Designing a nanobody against Spiroplasma YbeY

The target is the endoribonuclease YbeY from Spiroplasma, a member of a bacterial enzyme family involved in ribosomal RNA maturation.

Target sequence: MKDLLEFNYQTDEDLIGYELLFNNLLKSTKEILKIDQILSLSVNYIDPLNSKELNNNYRGKDYVGDVISFPIDDDFGIYEQLGFKEIGDIFITFDEAQRKAQKYNHSIKEEMAWLFTHGLLHILGYDHETSEEDEKEMFELTNKILEKQNLEYIMPY

The site spans the face of a β-sheet, neighbouring loops and flanking helices. The binder is a nanobody with three variable loops, CDR1 to CDR3, and residues are numbered sequentially along each chain, not by an antibody scheme.

Starting nanobody: QVKLQESGGGLVQPGGSLRLSCASSVPLLFIHDMGWYRQAPGKQRELVAGIISGTRIYYADSVKGRFTISRDDAKNTVFLQMNSLTTEDTAVYYCNAIAPGGGRLGPYWGQGTQVTVSS

Structure prediction before any mutation:
């Protein structure tokens, strides 16, 4: 059975071309992490105002995020009974991704692949906020996944 | 925090229709799963219908073909259109939401709205 990767388009940009890329990154992630469950998750494209609002309302942040991700727990077993593991939601602000790709001379495809993969790892339980070691581990894992799709991302510092 | 307010319940004859509304205090695009449960007297609360990520709709077998869930993003509201009602549909109907970032907080519930199907 196939993973359930849902795409919600809240903005005017034509971003449908990234669906194949993100599905392939999901497959690569599952291979590397040895996950054989059917996963369910969403990618939500939002404008900068909604990104800032989401950060403000749920994370106590007052800025536009290029990617914001939220893990979900199935405390009541609802999704398990439906036959899949619901893992969460990824929110991407394409305008911000575009700005950063231009600022740091990355391709937009590499930027988008990195944002999705980073968000995916977060909703799978990887946490990069607690230590420098955790940040490095998550970054290295992200790059390993991108390499399976012949992509490379170099942190712009 | 997500706050939910149900409306539209009431008394209706068998074969009739009602439309329930659930208004959210936050934009619906930021809600992971939103839907309806019901609890008849002496019974467990049961799933009726839901929308995951705004696109995937699910129904309990007992309501398929009679009930339709929908959403209006401009009003931050989810609706349950209930047609061909029978006395077995009598229950308190609860709106439920699972919001992003709230996995530790569990689901959010409205206060419920009574639906009574009676001759």
């Amino acid at each position: 059975m196939k993973d359930l990767l849902e795409f919600n388009y809240q903005t005017d940009e034509d971003l449908i071309g990234y669906e194949l890329l993100f599905n392939n990154l999901l497959k690569s992630t599952k291979e590397i992490l040895k996950i054989d469950q059917i996963l369910s998750l969403s990618v939500n494209y939002i404008d900068p105002l909604n990104s800032k609002e989401l950060n403000n309302n749920y994370r106590g942040k007052d800025y536009v995020g290029d990617v914001i991700s939220f893990p979900i727990d199935d405390d009541f077993g609802i999704y398990e009974q439906l036959g899949f593991k619901e893992i969460g939601d990824i929110f991407i602000t394409f305008d911000e991704a575009q700005r950063k790709a231009q600022k740091y001379n990355h391709s937009i495809k590499e930027e988008m692949a990195w944002l999705f993969t980073h968000g995916l790892l977060h909703i799978l339980g990887y946490d990069h906020e607690t230590s420098e070691e955790d940040e490095k581990e998550m970054f290295e894992l992200t790059n390993k996944i991108l390499e399976k799709q012949n992509l490379e991302y170099i942190m712009p510092y | 925090q997500v706050k939910l307010q149900e409306s539209g319940g009431g008394l209706v004859q068998p074969g009739g229709s009602l439309r329930l509304s659930c208004a959210s205090s936050v934009p619906l695009l930021f809600i992971h799963d939103m839907g309806w449960y019901r609890q008849a007297p002496g019974k467990q609360r049961e799933l009726v219908a839901g929308i995951i990520s705004g696109t995937r709709i699910y129904y309990a077998d007992s309501v398929k073909g009679r009930f339709t869930i929908s959403r209006d993003d401009a009003k931050n509201t989810v609706f349950l259109q209930m047609n061909s009602l029978t006395t077995e549909d009598t229950a308190v109907y609860y709106c439920n939401a699972i919001a992003p970032g709230g996995g530790r907080l569990g689901p959010y519930w409205g206060q419920g709205t009574q639906v009574t199907v009676s001759s």

All structures and binding outcomes here come from computational prediction, not measurement. Each design makes one replacement in the template, the best nanobody so far, and is compared with it.

1. I98V in CDR3 is predicted to impair binding. The isoleucine lightly contacts target I72 and Y79, whereas valine, one carbon shorter, only grazes I72. Binder F30 gains a backbone hydrogen bond to target Y58, but that apparently does not offset the reduced hydrophobic reach. The starting nanobody remains the template.

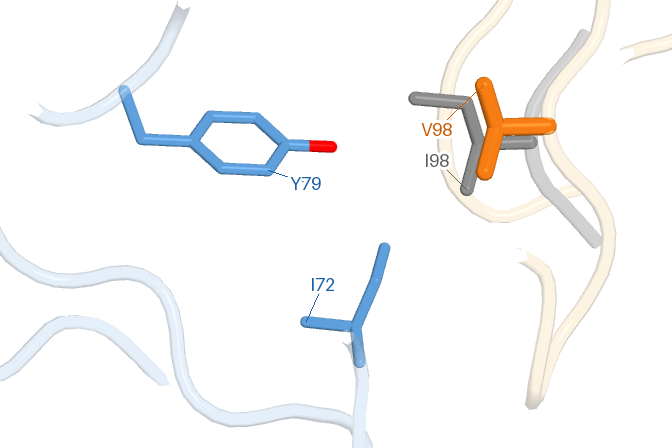
I98V near target I72 and Y79, with the old side chain in gray, the new one in orange and target residues in blue. In every panel, a dashed line is a polar contact in that particular model; the text counts only contacts that most of the models share.

2. With R56Y in CDR2, the design ranks higher. The arginine lies against target L4, forms a salt bridge with E6 and hydrogen-bonds to S40; tyrosine gives these up and only brushes target L82. The pose shifts, bringing binder L47 and I52 against target I78 and binder R104 against target P71, while other contacts with target Y79 and F84 loosen. The gain may therefore come from the new pose more than from tyrosine itself. This design becomes the template.

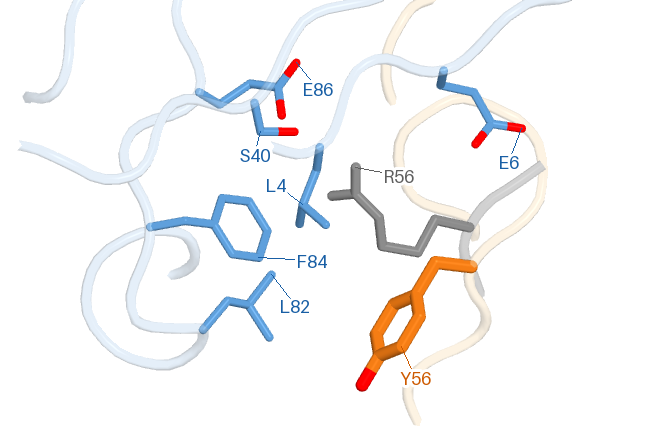
R56Y with target L4, E6, S40, L82, F84 and E86.

3. P100M in CDR3 causes a large decrease in predicted affinity. Proline rests against the aromatic rings of target Y58 and F70, and with methionine the nanobody cannot be placed reliably. Proline's compact ring and constrained backbone may both matter, though there are no dependable new contacts to examine. Proline stays.

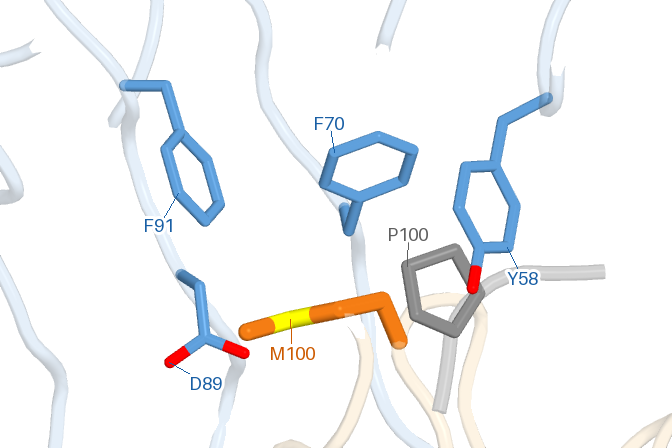
P100M with target Y58, F70, D89 and F91.

4. G102A in CDR3 is predicted to be neutral. Glycine and alanine both just skim target Y58, so the added methyl group seems to matter little. New hydrogen bonds, from binder S53 to target S40 and between the backbones of binder G103 and target Y58, bring no net gain. The template is unchanged.

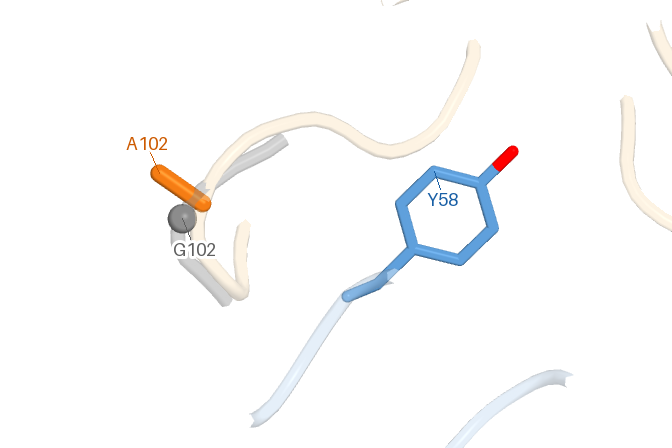
G102A beside target Y58.

5. S53K in CDR2 is predicted to improve binding. Serine makes only faint contact with target E6 and N8. Lysine extends along target E6 and E86, hydrogen-bonds to S40 and forms a salt bridge with E86, so a long, positive side chain appears to suit this acidic surface. In CDR1, binder P27 and L29 also settle against target E53 and N50, respectively. K53 joins Y56 in the template.

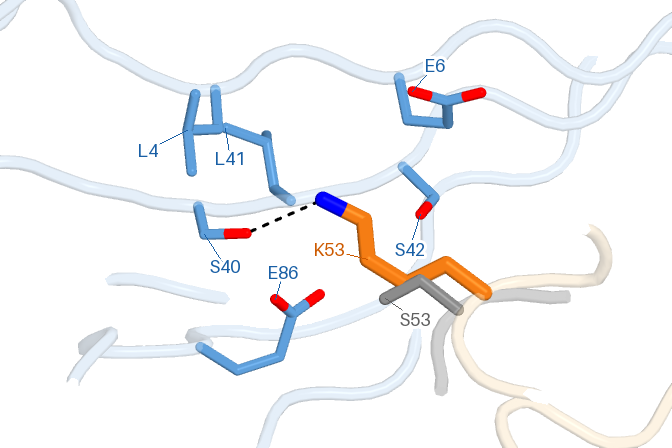
S53K with target L4, E6, S40, L41, S42 and E86.

6. F30L in CDR1 ranks far lower. Phenylalanine lies along the target helix bearing N50, E53 and L54, while leucine makes only glancing contact with target L54 and Y58. Neighbouring binder L29 also loses target Q10 and N50. The broad ring probably seats this loop in a way the smaller side chain cannot, and F30 is retained.

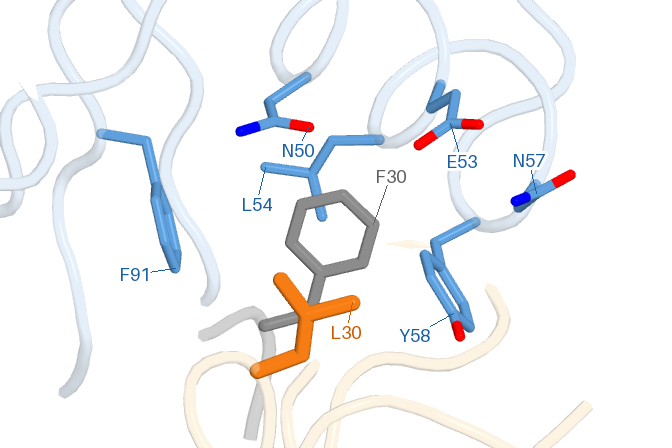
F30L with target N50, E53, L54, N57, Y58 and F91.

7. Y56R restores the original CDR2 residue, and predicted affinity increases. In this template the tyrosine has no consistent partner, whereas arginine contacts target L4, hydrogen-bonds to S40 and forms salt bridges with E6 and E86. Binder K53 leaves target S40 and E86 to lie against N8, hydrogen-bond to N44 and pair with D89. The two basic residues thus divide the acidic surface between them, which may explain why arginine is favored now but was not alongside S53. This design becomes the template.

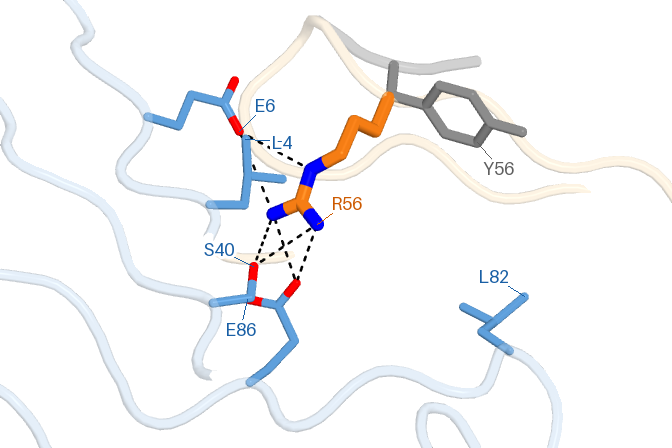
Y56R with target L4, E6, S40, L82 and E86.

8. T55R in CDR2 leaves the ranking about the same. Threonine hydrogen-bonds to target E6, while arginine merely brushes target E6 and F7, and binder K53 loses contact with target N8. The hydrogen bond seems dispensable, and extra positive charge without a salt bridge offers no evident benefit. The template keeps T55.

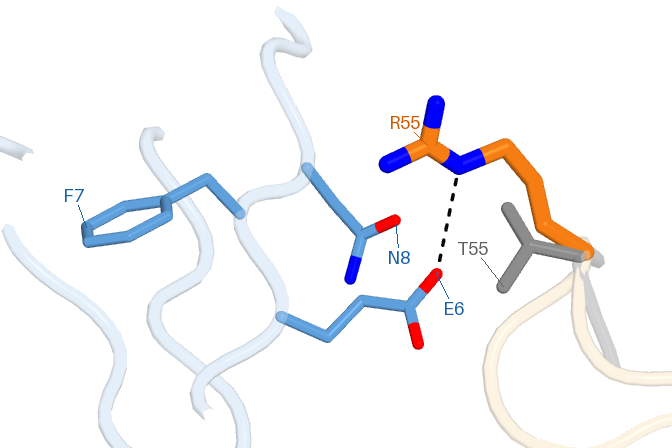
T55R with target E6, F7 and N8.

9. I98V, now made in the template containing K53, is predicted to be strongly deleterious. Isoleucine here sits firmly against target I72; valine loses that contact and only skims target Y79. Binder K53 also moves from target N8, N44 and D89 toward S40 and L41. As in design 1, the shorter side chain seems to fill this hydrophobic spot poorly, so I98 stays.

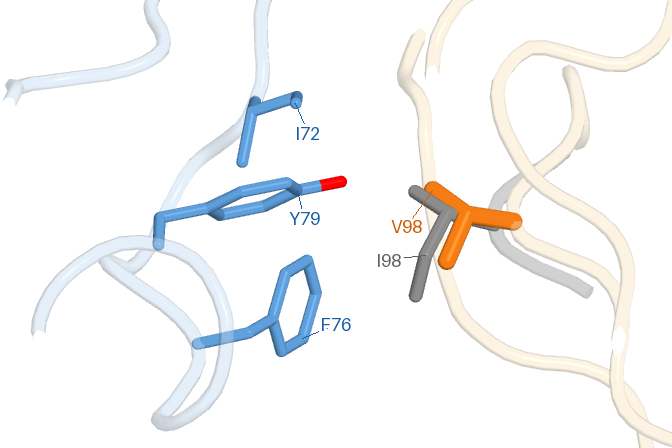
I98V with target I72, F76 and Y79.

10. Predicted affinity decreases sharply with L29H in CDR1. Leucine rests against target Q10, but the more polar histidine finds no stable partner. Binder F30 loses target E53, and binder K53 loses target N8 and N44. This suggests that the leucine helps position the nanobody beyond its own modest contact. The replacement is dropped.

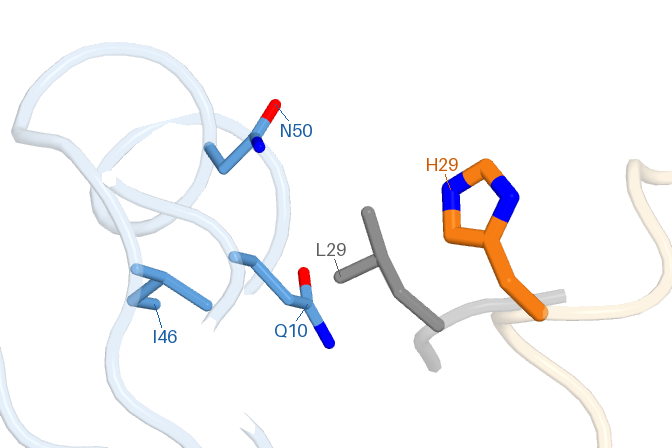
L29H with target Q10, I46 and N50.

11. L105R in CDR3 ranks far worse. Leucine nestles among target F70, I72, G88 and D89, and its backbone hydrogen-bonds to that of target P71. Arginine abandons this pocket, instead lying against target Y58 and bonding to its backbone, while binder K53 loses target N8, N44 and D89. Despite the nearby aspartate, the pocket seems to favor a compact hydrophobic group over a long, charged one. L105 stays.

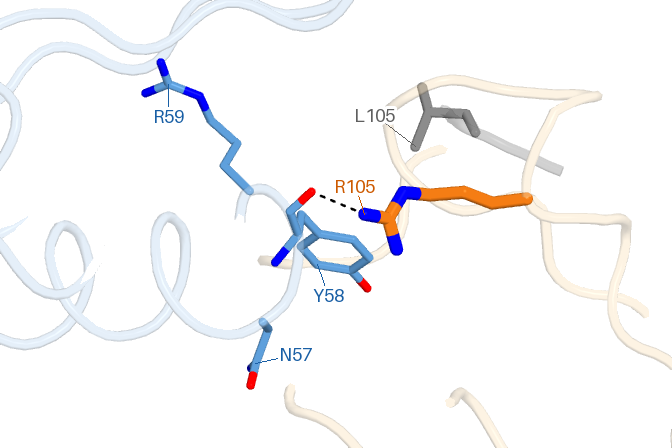
L105R with target N57, Y58 and R59, the old binder laid onto the new pose.

12. Y58L, in the binder's CDR2, is predicted to impair binding. Tyrosine and leucine both contact target L82, so the local contacts do not explain the result. Binder L105 gains side-on contact with target P71, but binder K53 loses target N8 and binder R56 loses target L4, hinting that the ring supports the rest of CDR2. The template keeps its tyrosine.

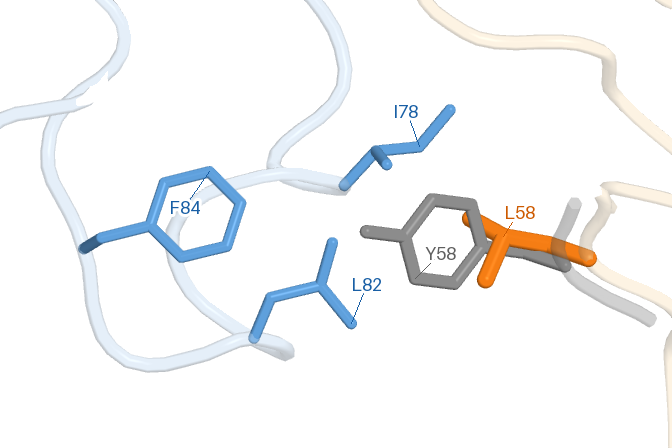
Binder Y58L with target I78, L82 and F84.

13. L105I in CDR3 produces a large drop in predicted affinity. Like leucine, isoleucine contacts target F70, I72 and D89 and bonds to the backbone of P71; it adds a backbone bond to target D73 but loses G88. Binder K53 again leaves its contacts with target N8, N44 and D89. Hydrophobicity alone seems insufficient here, perhaps because branching next to the backbone changes how the loop sits. Leucine is retained.

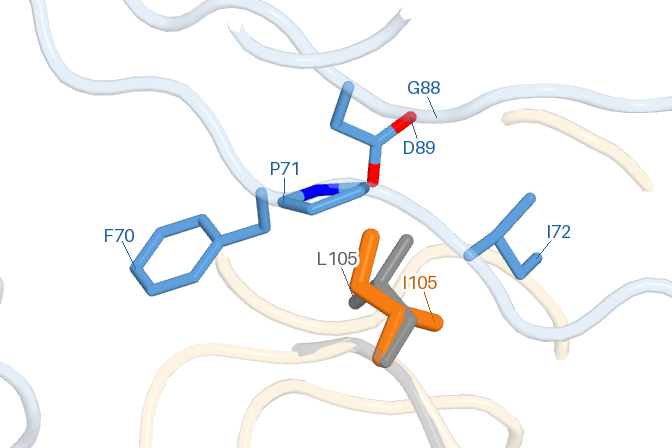
L105I with target F70, P71, I72, G88 and D89.

14. The design with F30P in CDR1 ranks much lower, and its modelled placement is unreliable. Proline removes the ring that covers target N50, E53 and L54, and may also distort the loop. Together with F30L, this points to a need for a broad side chain against the helix. The template is unchanged.

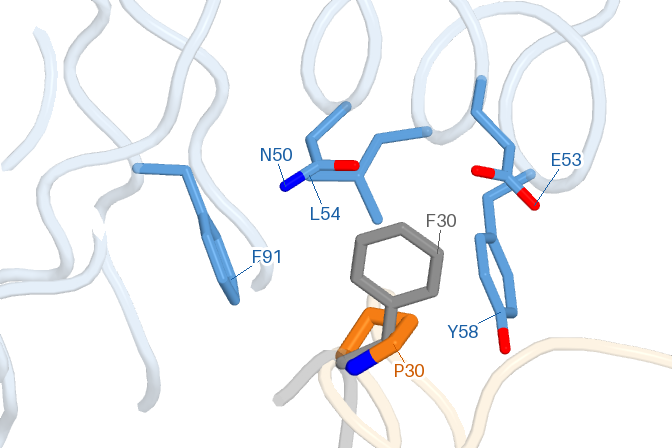
F30P with target N50, E53, L54, Y58 and F91.

15. H32F in CDR1 is predicted to be deleterious. Histidine contacts target Y79 and hydrogen-bonds to target E86 and D89. Phenylalanine cannot make these bonds and lies against target N8, N44 and F91 instead, while binder K53 loses target N8 and N44. Binder D33 also comes close to the like-charged target E86. A polar ring appears better matched to these carboxylates, and H32 stays.

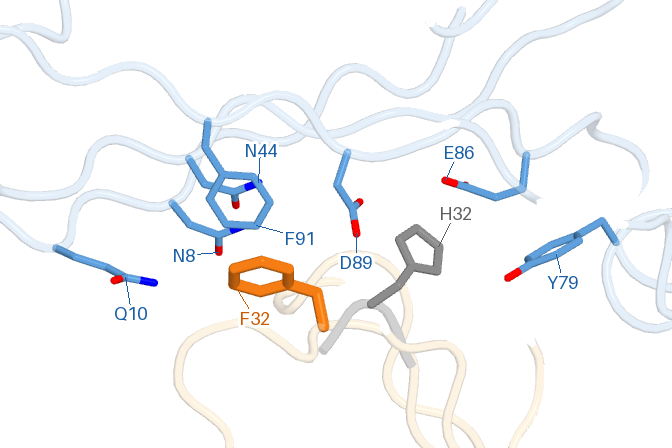
H32F with target N8, Q10, N44, Y79, E86, D89 and F91.

16. D33M in CDR1 makes essentially no difference to predicted affinity. Aspartate hydrogen-bonds to target Y79, whereas methionine leans against target I78. The polar and hydrophobic contacts seem to be a roughly even trade, and the template keeps D33.

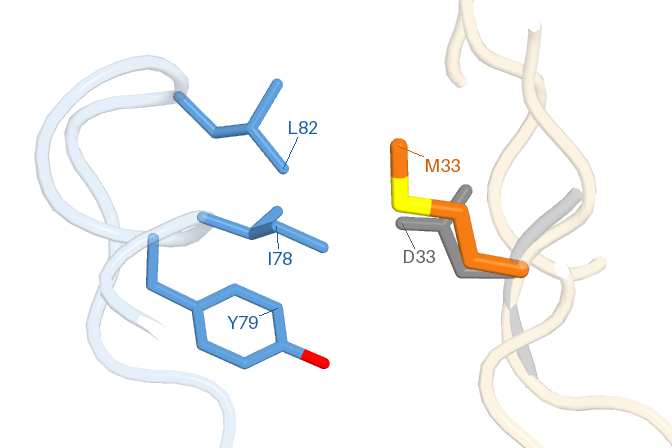
D33M with target I78, Y79 and L82.

17. P100Y in CDR3 is predicted to impair binding severely. Tyrosine keeps proline's contacts with target Y58 and F70, reaches F91 and hydrogen-bonds to D89. However, binder L29 loses target Q10, and binder F30 loses target N50 and E53. The bulkier residue may win local contacts by unseating CDR1, consistent with a preference for compact proline over methionine as well. P100 stays.

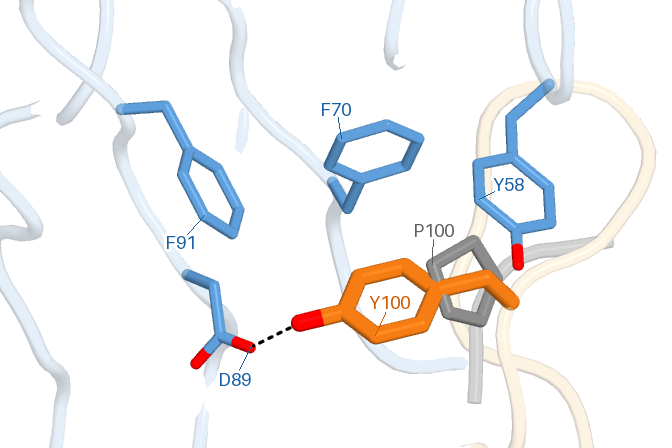
P100Y with target Y58, F70, D89 and F91.

The best nanobody is design 7. It ranks far better than the start and has a confidently predicted interface. Because position 56 returns to arginine, its only net replacement is S53K.

Final nanobody: QVKLQESGGGLVQPGGSLRLSCASSVPLLFIHDMGWYRQAPGKQRELVAGIIKGTRIYYADSVKGRFTISRDDAKNTVFLQMNSLTTEDTAVYYCNAIAPGGGRLGPYWGQGTQVTVSS

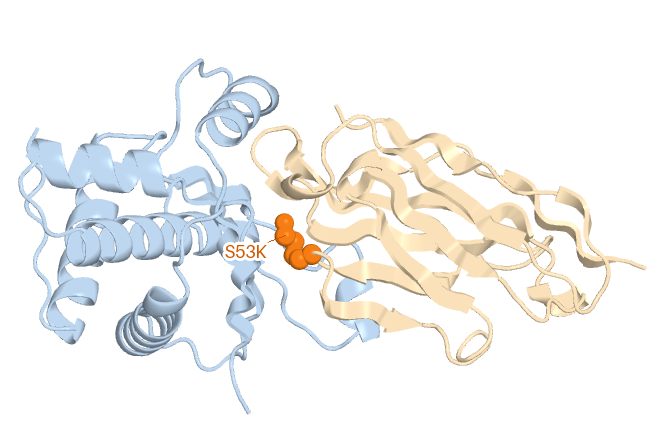
The final complex, with the target in pale blue, the binder in pale orange and the changed side chain, K53, as orange spheres.

The predictions favor a binder that meets this target's acidic surface with well-placed basic and polar groups: K53 reaching target N44 and D89, R56 pairing with target E6 and E86, and H32 hydrogen-bonding to target E86 and D89. They also favor closely fitted nonpolar side chains: binder L29 at target Q10, F30 along the helix at target N50 to L54, I98 at target I72, P100 against target Y58 and F70, and L105 between target F70, I72 and G88. At binder position 58, tyrosine is preferred to leucine.

Binder positions 33, 55 and 102 tolerate the replacements tried, without predicted gain. The models argue against shrinking binder residues 30 or 98, enlarging 100, making 29 polar, removing hydrogen-bonding ability at 32, or altering charge or branching at 105. Even a replacement that adds local contacts can be unfavorable in these predictions when the other loops lose theirs.